The target is a type II toxin-antitoxin system HigB family toxin from Hymenobacter.

Target sequence: MVIIKLQPLRDFIAAYPDARASLSQWITTVEQADWGTPNELKSVYPNASLVANDRVVFNISGNRYRLVVLIIYRVRTVFIRFIGPHSAYDQLDVATV

Starting antibody Fv, numbered sequentially along each chain: VH: QVQLKQSDAELVKPGASVKISCKASGYTFTTHTMHWVKQKPEQGLDWIGYIINMLAYEKYNEKFKDKVTLTADKSSSTASMHLNSLTSEDSAVYFCKRTVYIDDYWGQGTTLTVSS VL: DILMTQSHKFMSTSVGDRVSITCKASQDGKGFLAWYQQKPGRSPKVLIYSASKLYTGVPDRFTGSGSGTDFTLTISNVQSEDLTDYFCQQFSPDGYTFGVGTKLELK

A model of the two together, with the target as the first chain:
Amino acid sequence: MVIIKLQPLRDFIAAYPDARASLSQWITTVEQADWGTPNELKSVYPNASLVANDRVVFNISGNRYRLVVLIIYRVRTVFIRFIGPHSAYDQLDVATV
Amino acid sequence: QVQLKQSDAELVKPGASVKISCKASGYTFTTHTMHWVKQKPEQGLDWIGYIINMLAYEKYNEKFKDKVTLTADKSSSTASMHLNSLTSEDSAVYFCKRTVYIDDYWGQGTTLTVSS
Amino acid sequence: DILMTQSHKFMSTSVGDRVSITCKASQDGKGFLAWYQQKPGRSPKVLIYSASKLYTGVPDRFTGSGSGTDFTLTISNVQSEDLTDYFCQQFSPDGYTFGVGTKLELK
């Protein structure tokens, strides 16, 4: 998958350095992946949440952080929509971010 | 078109340091991770490590963590590998490689010869 | 680390034959398995990725199969240009590991 854009993850790691290893593992895994369907994604990330409007929510560093992405499977592209502590995530309309 | 152009072959003495560069073109350098691979004659391939260019985050194979330093310069779209304290065991061909699911882009390789 | 074992360093075949090269992982790598071809003095080229997906522009006489820990690259109708080196490669979040390679030779 192609990831667009990594800058928000860099900015987040500057504020939350303990996310660095988990986000780096997520990035390298997603770069290797060729997901054409949500089920293929779930085979690698069974705990990811599939949400309306092709949003997917990942747990980062256990349950401390939520990463929300938009995935356009046909073009193998993942858009970063939100990264934050779970308290900020709880205030989010995930389907529209 | 995507191209990874590596620096020229090096002949160096034991105990020296060397920098091998990999200049990227034809894509946005900061959207990808760069991997480095060592190949000795008839010994196959060893993964050295990667750098996530946007994050400036490096991960090393434990075997190379004290030998190698990886860097990325966004302004020149160049990934670099610094090898220190060279010995004859470091004589090999070194490759940079860009990885995204379907992409098979390797540098042309840089031959390093460590000889007294 | 996931160790990759290719049991045959050399294999002999004839043009037009069918040959299978095997690779065994020390643990399940969740399908991030690739097969590479390398000609002397050249960079490796991917043939198969995700265990069984054919890379763009690679002839369909190359087939990847297997899952979990046991993987096979099959070359049907071997051509003279196929008489070279083949490596398996496993990806994990901890990096890449490579098989030692199998050299395919003329019988």

All structures and binding outcomes here are computed predictions, not measurements.

## Trial 1: light-chain F91S

Q: Does light-chain F91S affect how the antibody binds the target?

A: It seems to: predicted binding weakens, so the starting design remains the best design so far. In CDR-L3, phenylalanine rests against target T28, T29 and Q32. Serine offers only a hydrogen bond to Q32, and light-chain Y96 loses its hold on that residue. The new bond apparently cannot replace the ring's packing.

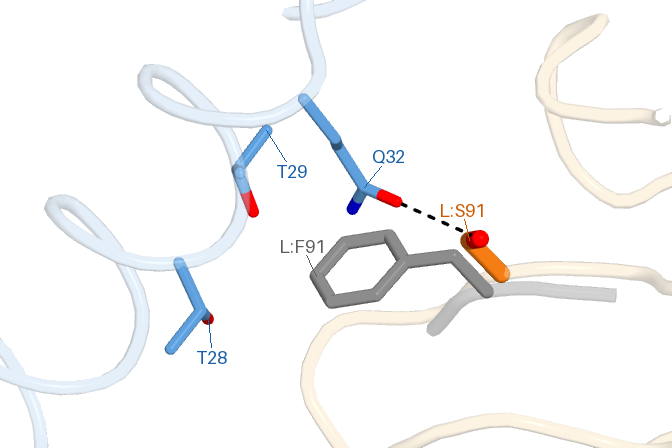
Light-chain F91S beside target T28, T29 and Q32, with the old side chain gray, the new one orange and target residues blue. Each close-up shows one of several predicted models, with close polar atoms joined by dashes; only those that persist from model to model count as bonds in the text.

## Trial 2: light-chain F91Q

Q: Does light-chain F91Q compromise binding?

A: Yes, predicted binding is severely compromised, and F91 stays. Glutamine still meets target Q32 but gives up T28 and T29. A flexible polar chain probably covers this helical surface less well than a flat ring.

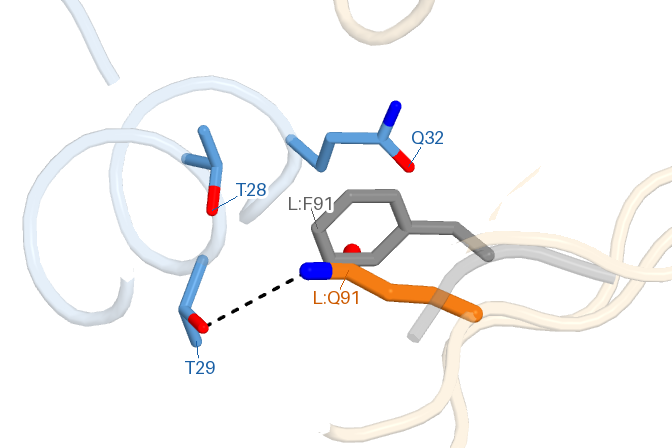
Light-chain F91Q beside target T28, T29 and Q32.

## Trial 3: light-chain Y49E

Q: Would you expect light-chain Y49E to help the antibody engage the target?

A: No, it is predicted to hinder engagement greatly, and is dropped. This framework tyrosine lies against target D34 and hydrogen-bonds to it. The variant cannot be placed reliably on the target, so repulsion between glutamate and D34 is only a plausible explanation.

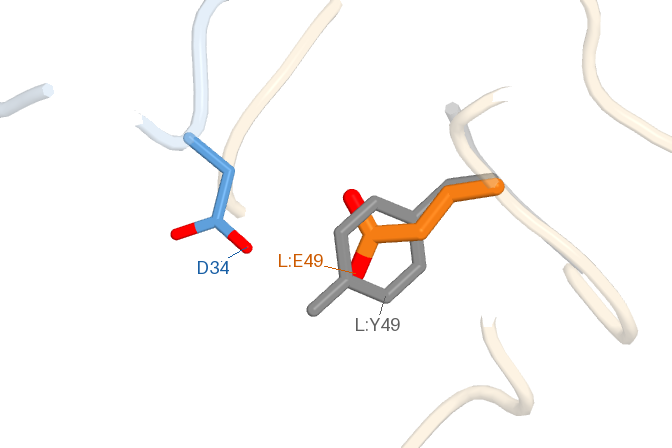
Light-chain Y49E, laid onto the earlier design's pose, near target D34.

## Trial 4: heavy-chain Y57K

Q: Weaker or stronger: the antibody with heavy-chain Y57K?

A: Much weaker, by prediction, so Y57 stays. This CDR-H2 ring leans on target R20 and S24. No dependable arrangement emerges with lysine, which may suffer both from losing the ring and from bringing positive charge near R20.

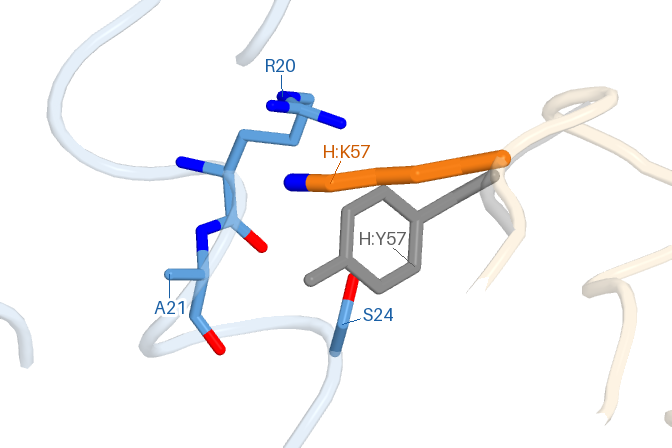
Heavy-chain Y57K, laid onto the earlier design's pose, near target R20, A21 and S24.

## Trial 5: light-chain F91E

Q: How would you characterise the binding outcome of light-chain F91E?

A: Predicted binding is badly impaired, and the swap is discarded. Where the variant sits is uncertain. Placing a charge where phenylalanine covers the uncharged target residues T28, T29 and Q32 is probably costly.

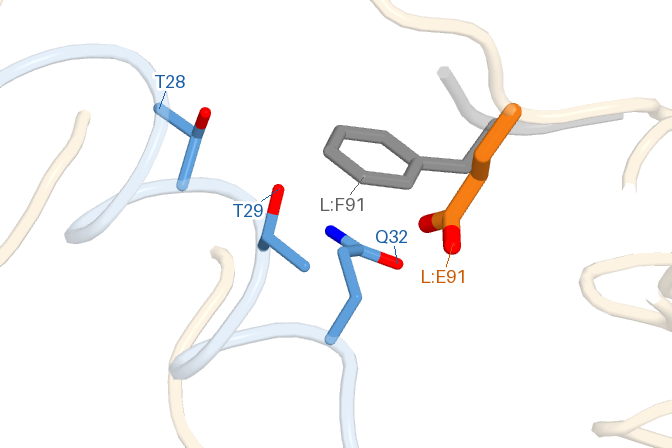
Light-chain F91E, laid onto the earlier design's pose, near target T28, T29 and Q32.

## Trial 6: heavy-chain T30A/L55W

Q: Is the heavy-chain T30A/L55W variant predicted to bind less well than the best design so far?

A: Yes, weaker binding is predicted, and neither swap is kept. Position 30 in CDR-H1 only grazes target L6 either way. In CDR-H2, tryptophan retains leucine's contacts with target I13 and I27, adds L9 and R10, and hydrogen-bonds to S24. However, heavy-chain I52 and M54 lose target T28 and Q7 respectively. The bulky ring may displace its neighbours, though neither swap is tested alone.

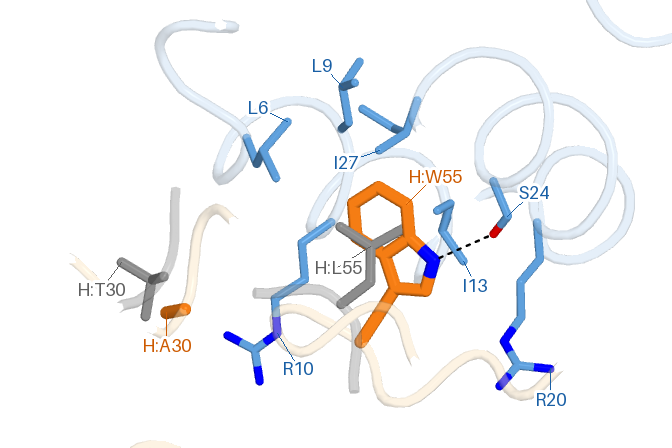
Heavy-chain T30A/L55W with target L6, L9, R10, I13, R20, S24 and I27.

## Trial 7: heavy-chain Y101V/light-chain F91V

Q: Does heavy-chain Y101V/light-chain F91V affect binding?

A: It seems to: modelled binding weakens, so both rings stay. In CDR-H3, valine preserves the backbone-to-backbone hydrogen bond with target E31 and the contact with D34, but trades M1 and R76 for Q32 and A33. The light-chain valine reaches only target Q32, losing T28 and T29. Shorter reach at either position could explain the result.

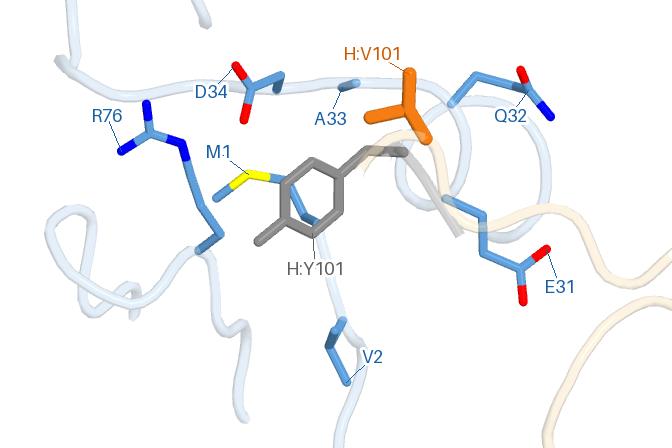
Heavy-chain Y101V with target M1, E31, Q32, A33, D34 and R76.

## Trial 8: heavy-chain Y57M/light-chain Y49W

Q: Does heavy-chain Y57M/light-chain Y49W compromise binding?

A: Yes, computed binding falls sharply, and the pair is dropped. Methionine keeps target R20 but exchanges S24 for I13. Tryptophan abandons target D34 to lie against Q32 and hydrogen-bond to its backbone. Losing the bond to D34 may matter, but the two swaps' effects cannot be separated.

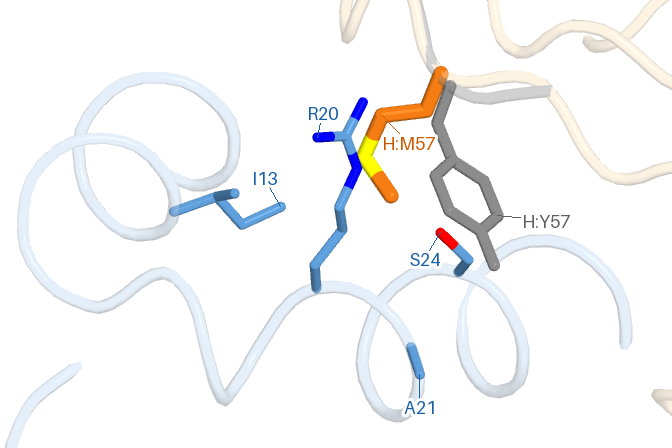
Heavy-chain Y57M with target I13, R20, A21 and S24.

## Trial 9: heavy-chain Y50K/V100K

Q: Would you expect heavy-chain Y50K/V100K to help engagement?

A: No, it is expected to hinder engagement severely, and neither swap is kept. At position 50 in CDR-H2, a hydrogen bond replaces ring packing against target T28. Position 100 in CDR-H3 skims the target's N-terminal end before and after. Heavy-chain Y101 gains a hydrogen bond to target D34, but heavy-chain I52, M54 and T99 lose packing. Either lysine might be poorly accommodated, since shielding a charge from water costs energy.

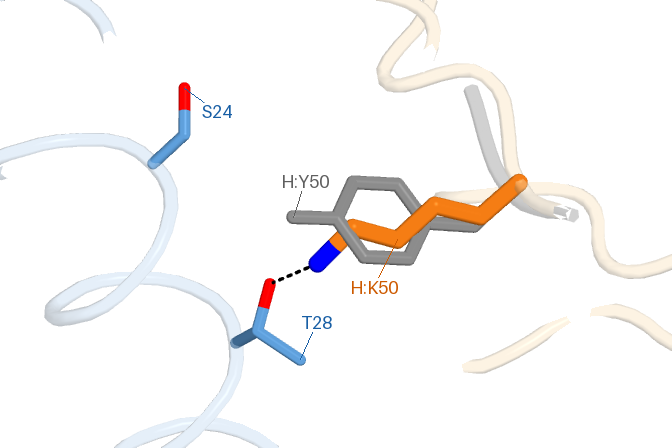
Heavy-chain Y50K with target S24 and T28.

## Trial 10: heavy-chain Y101L/light-chain F91D

Q: Weaker or stronger: the antibody with heavy-chain Y101L/light-chain F91D?

A: Far weaker in the prediction, so both are discarded. One swap removes the ring touching target M1, D34 and R76, the other the ring covering T28, T29 and Q32. The new contacts cannot be trusted. The result echoes light-chain F91E, suggesting an acid is unwelcome there, though leucine may contribute.

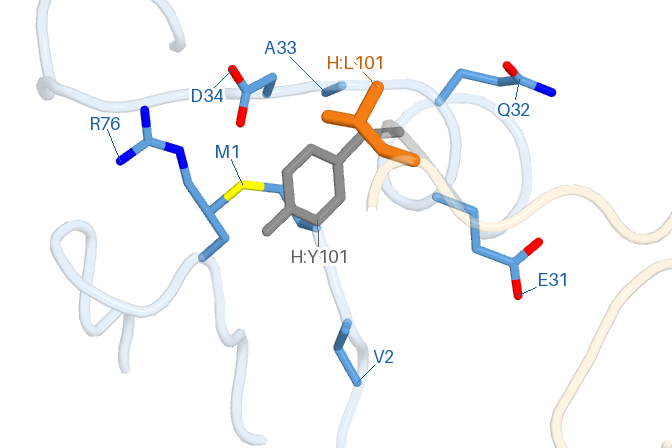
Heavy-chain Y101L with target M1, E31, D34 and R76.

## Trial 11: heavy-chain Y57F

Q: How would you characterise the binding outcome of heavy-chain Y57F?

A: Predicted binding is essentially unchanged, and the starting design stands. Phenylalanine meets target R20 and S24 as tyrosine does, while heavy-chain V100 picks up target V2. Set beside the lysine result, this suggests the ring matters more than its hydroxyl.

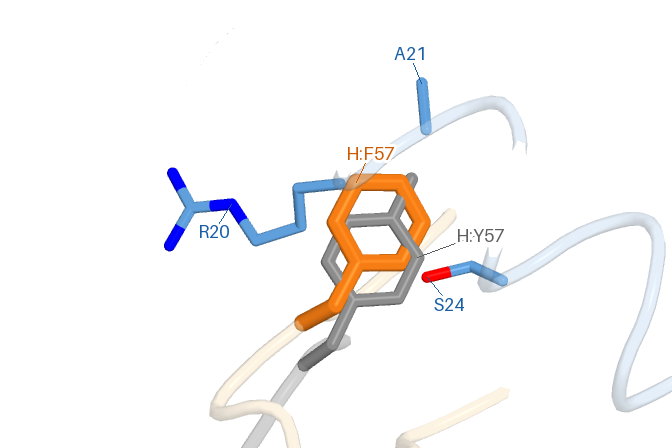
Heavy-chain Y57F with target R20, A21 and S24.

## Trial 12: light-chain F32N

Q: Is the light-chain F32N variant expected to bind less well than the best design so far?

A: Yes, much weaker binding is predicted, so F32 stays. This CDR-L1 ring spans target T29, Q32, A33 and V44, whereas asparagine merely brushes Q32. Light-chain Y49 and K53 also lose hydrogen bonds to target D34, so the ring may steady the neighbouring contacts too.

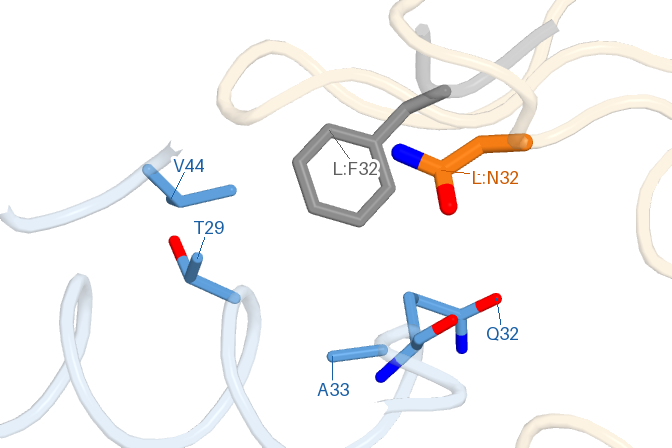
Light-chain F32N with target T29, Q32, A33 and V44.

## Trial 13: heavy-chain H32Y/M54I

Q: Does heavy-chain H32Y/M54I affect binding?

A: It seems to: predicted binding improves, making this the best design so far, with both swaps carried forward. In CDR-H1, tyrosine grazes target V2 as well as the E31 that histidine brushes. In CDR-H2, isoleucine keeps target L6 and R10 but releases Q7. Heavy-chain T33, L55 and Y57 gain target T28, L9 and A21 respectively, while heavy-chain I52 and T99 lose some packing. Heavy-chain K74 also no longer sits near the like-charged target R10. Better seating and less repulsion are plausible reasons, but neither swap can be credited alone.

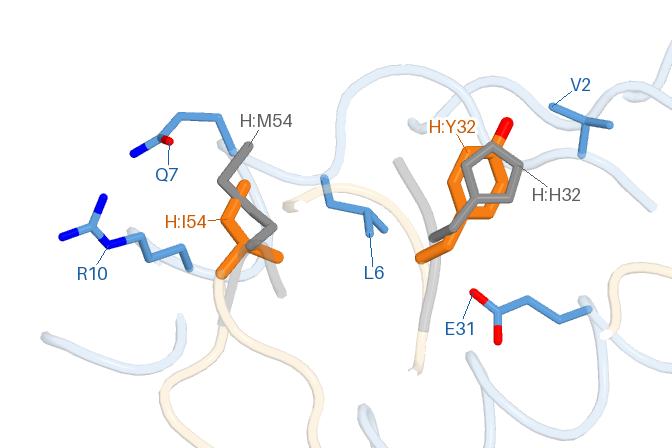
Heavy-chain H32Y/M54I with target V2, L6, Q7, R10 and E31.

## Trial 14: light-chain Y96P

Q: Does light-chain Y96P compromise binding?

A: Yes, modelled binding is weaker than for the best design so far, and Y96 stays. This CDR-L3 tyrosine presses against target Q32 and hydrogen-bonds to it, while proline makes no lasting contact. Heavy-chain T99 also loses a backbone hydrogen bond with target Q32, suggesting the disturbance spreads across both chains.

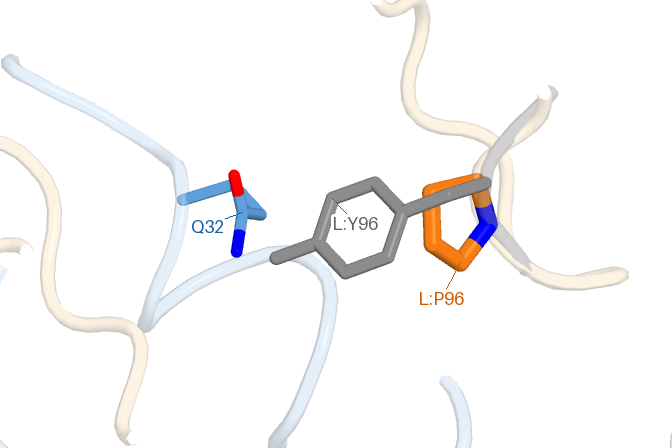
Light-chain Y96P with target Q32.

## Trial 15: light-chain F91T

Q: Would you expect light-chain F91T to help engagement?

A: No, it is predicted to hinder engagement greatly, and is dropped. Threonine holds target Q32 but loses T28 and T29, and light-chain K30 loses a hydrogen bond to the backbone of target V44. The missing ring is again the likely cause, though the contacts do not clearly explain why serine costs less.

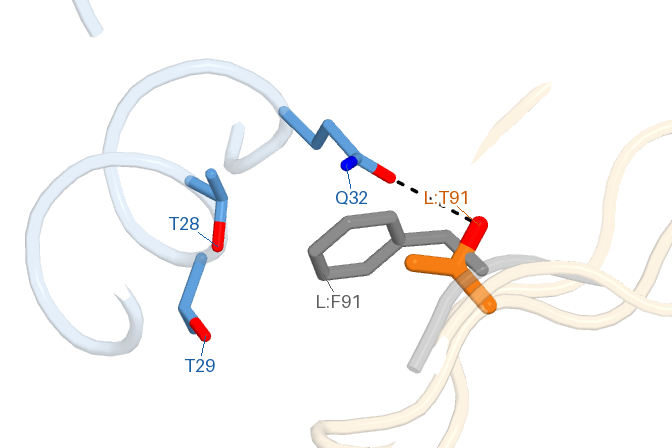
Light-chain F91T with target T28, T29 and Q32.

## Trial 16: heavy-chain Y57F/light-chain F91M

Q: Weaker or stronger: the antibody with heavy-chain Y57F/light-chain F91M?

A: Much weaker, as computed, and neither swap is kept. The heavy-chain ring retains target R20, A21 and S24, while methionine keeps Q32 but loses T28 and T29. Since Y57F alone is neutral in the starting design, F91M is the likelier cause. Being hydrophobic is apparently not enough at this position.

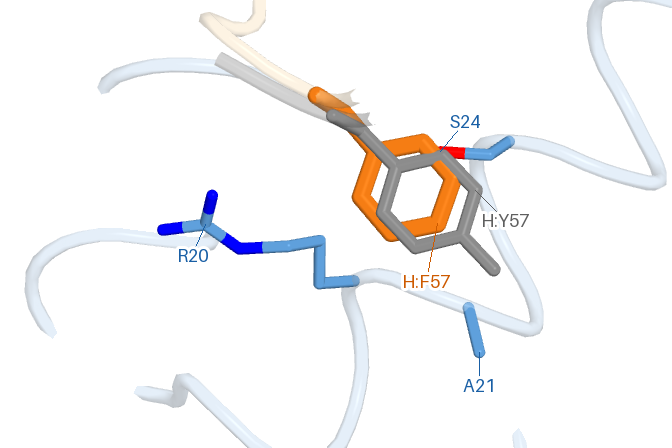
Heavy-chain Y57F with target R20, A21 and S24.

## Trial 17: heavy-chain I52L

Q: How would you characterise the binding outcome of heavy-chain I52L?

A: Predicted binding improves, and the swap is kept. Both isomers sit against target S24 and I27 from CDR-H2, and nearby heavy-chain L55 now reaches target L23. Moving the side chain's branch point may let the loop settle more snugly, though so small a contact change explains little.

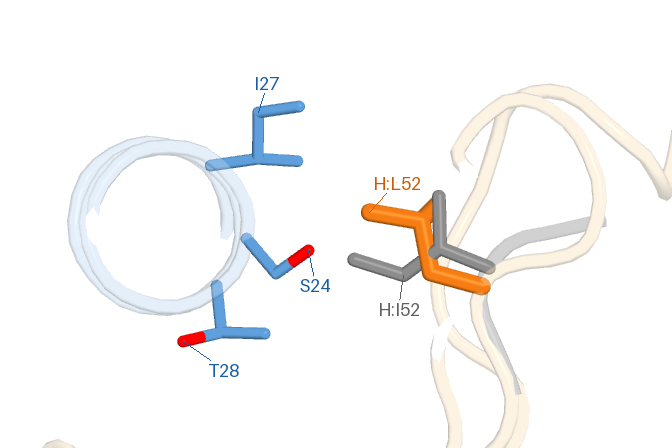
Heavy-chain I52L with target S24, I27 and T28.

## What this target wants

The best design overall carries heavy-chain H32Y/I52L/M54I and is predicted to bind better than the start.

Its sequence: VH: QVQLKQSDAELVKPGASVKISCKASGYTFTTYTMHWVKQKPEQGLDWIGYILNILAYEKYNEKFKDKVTLTADKSSSTASMHLNSLTSEDSAVYFCKRTVYIDDYWGQGTTLTVSS VL: DILMTQSHKFMSTSVGDRVSITCKASQDGKGFLAWYQQKPGRSPKVLIYSASKLYTGVPDRFTGSGSGTDFTLTISNVQSEDLTDYFCQQFSPDGYTFGVGTKLELK

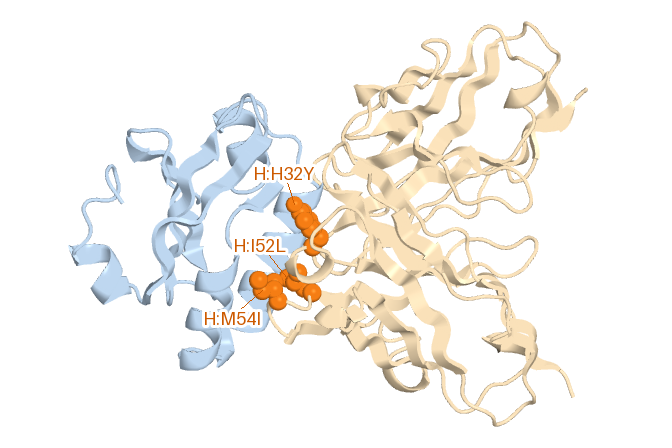
The whole final complex, with the target pale blue, the antibody pale orange and the heavy-chain H32Y/I52L/M54I side chains as orange spheres.

The predictions favor aromatic side chains around the target stretch from T28 to D34. Light-chain F32, F91 and Y96 surround target Q32, and light-chain Y49 hydrogen-bonds to target D34 alongside a salt bridge from light-chain K53. Heavy-chain Y50 covers target T28, while heavy-chain T33 and Y101 hydrogen-bond to target E31. The case for those two heavy-chain rings rests on paired swaps only.

Against the helical surface spanning target L6 to I27, the predictions favor branched hydrophobic residues at heavy-chain 52, 54 and 55, with tyrosine or phenylalanine at 57. The gains come from conservative swaps here, one accompanied by heavy-chain H32Y.

They disfavor replacing contact rings with small, flexible or charged side chains, especially at light-chain 91, and placing like charges near target D34 or R20. Extra contacts from a bulkier residue do not by themselves promise better predicted binding.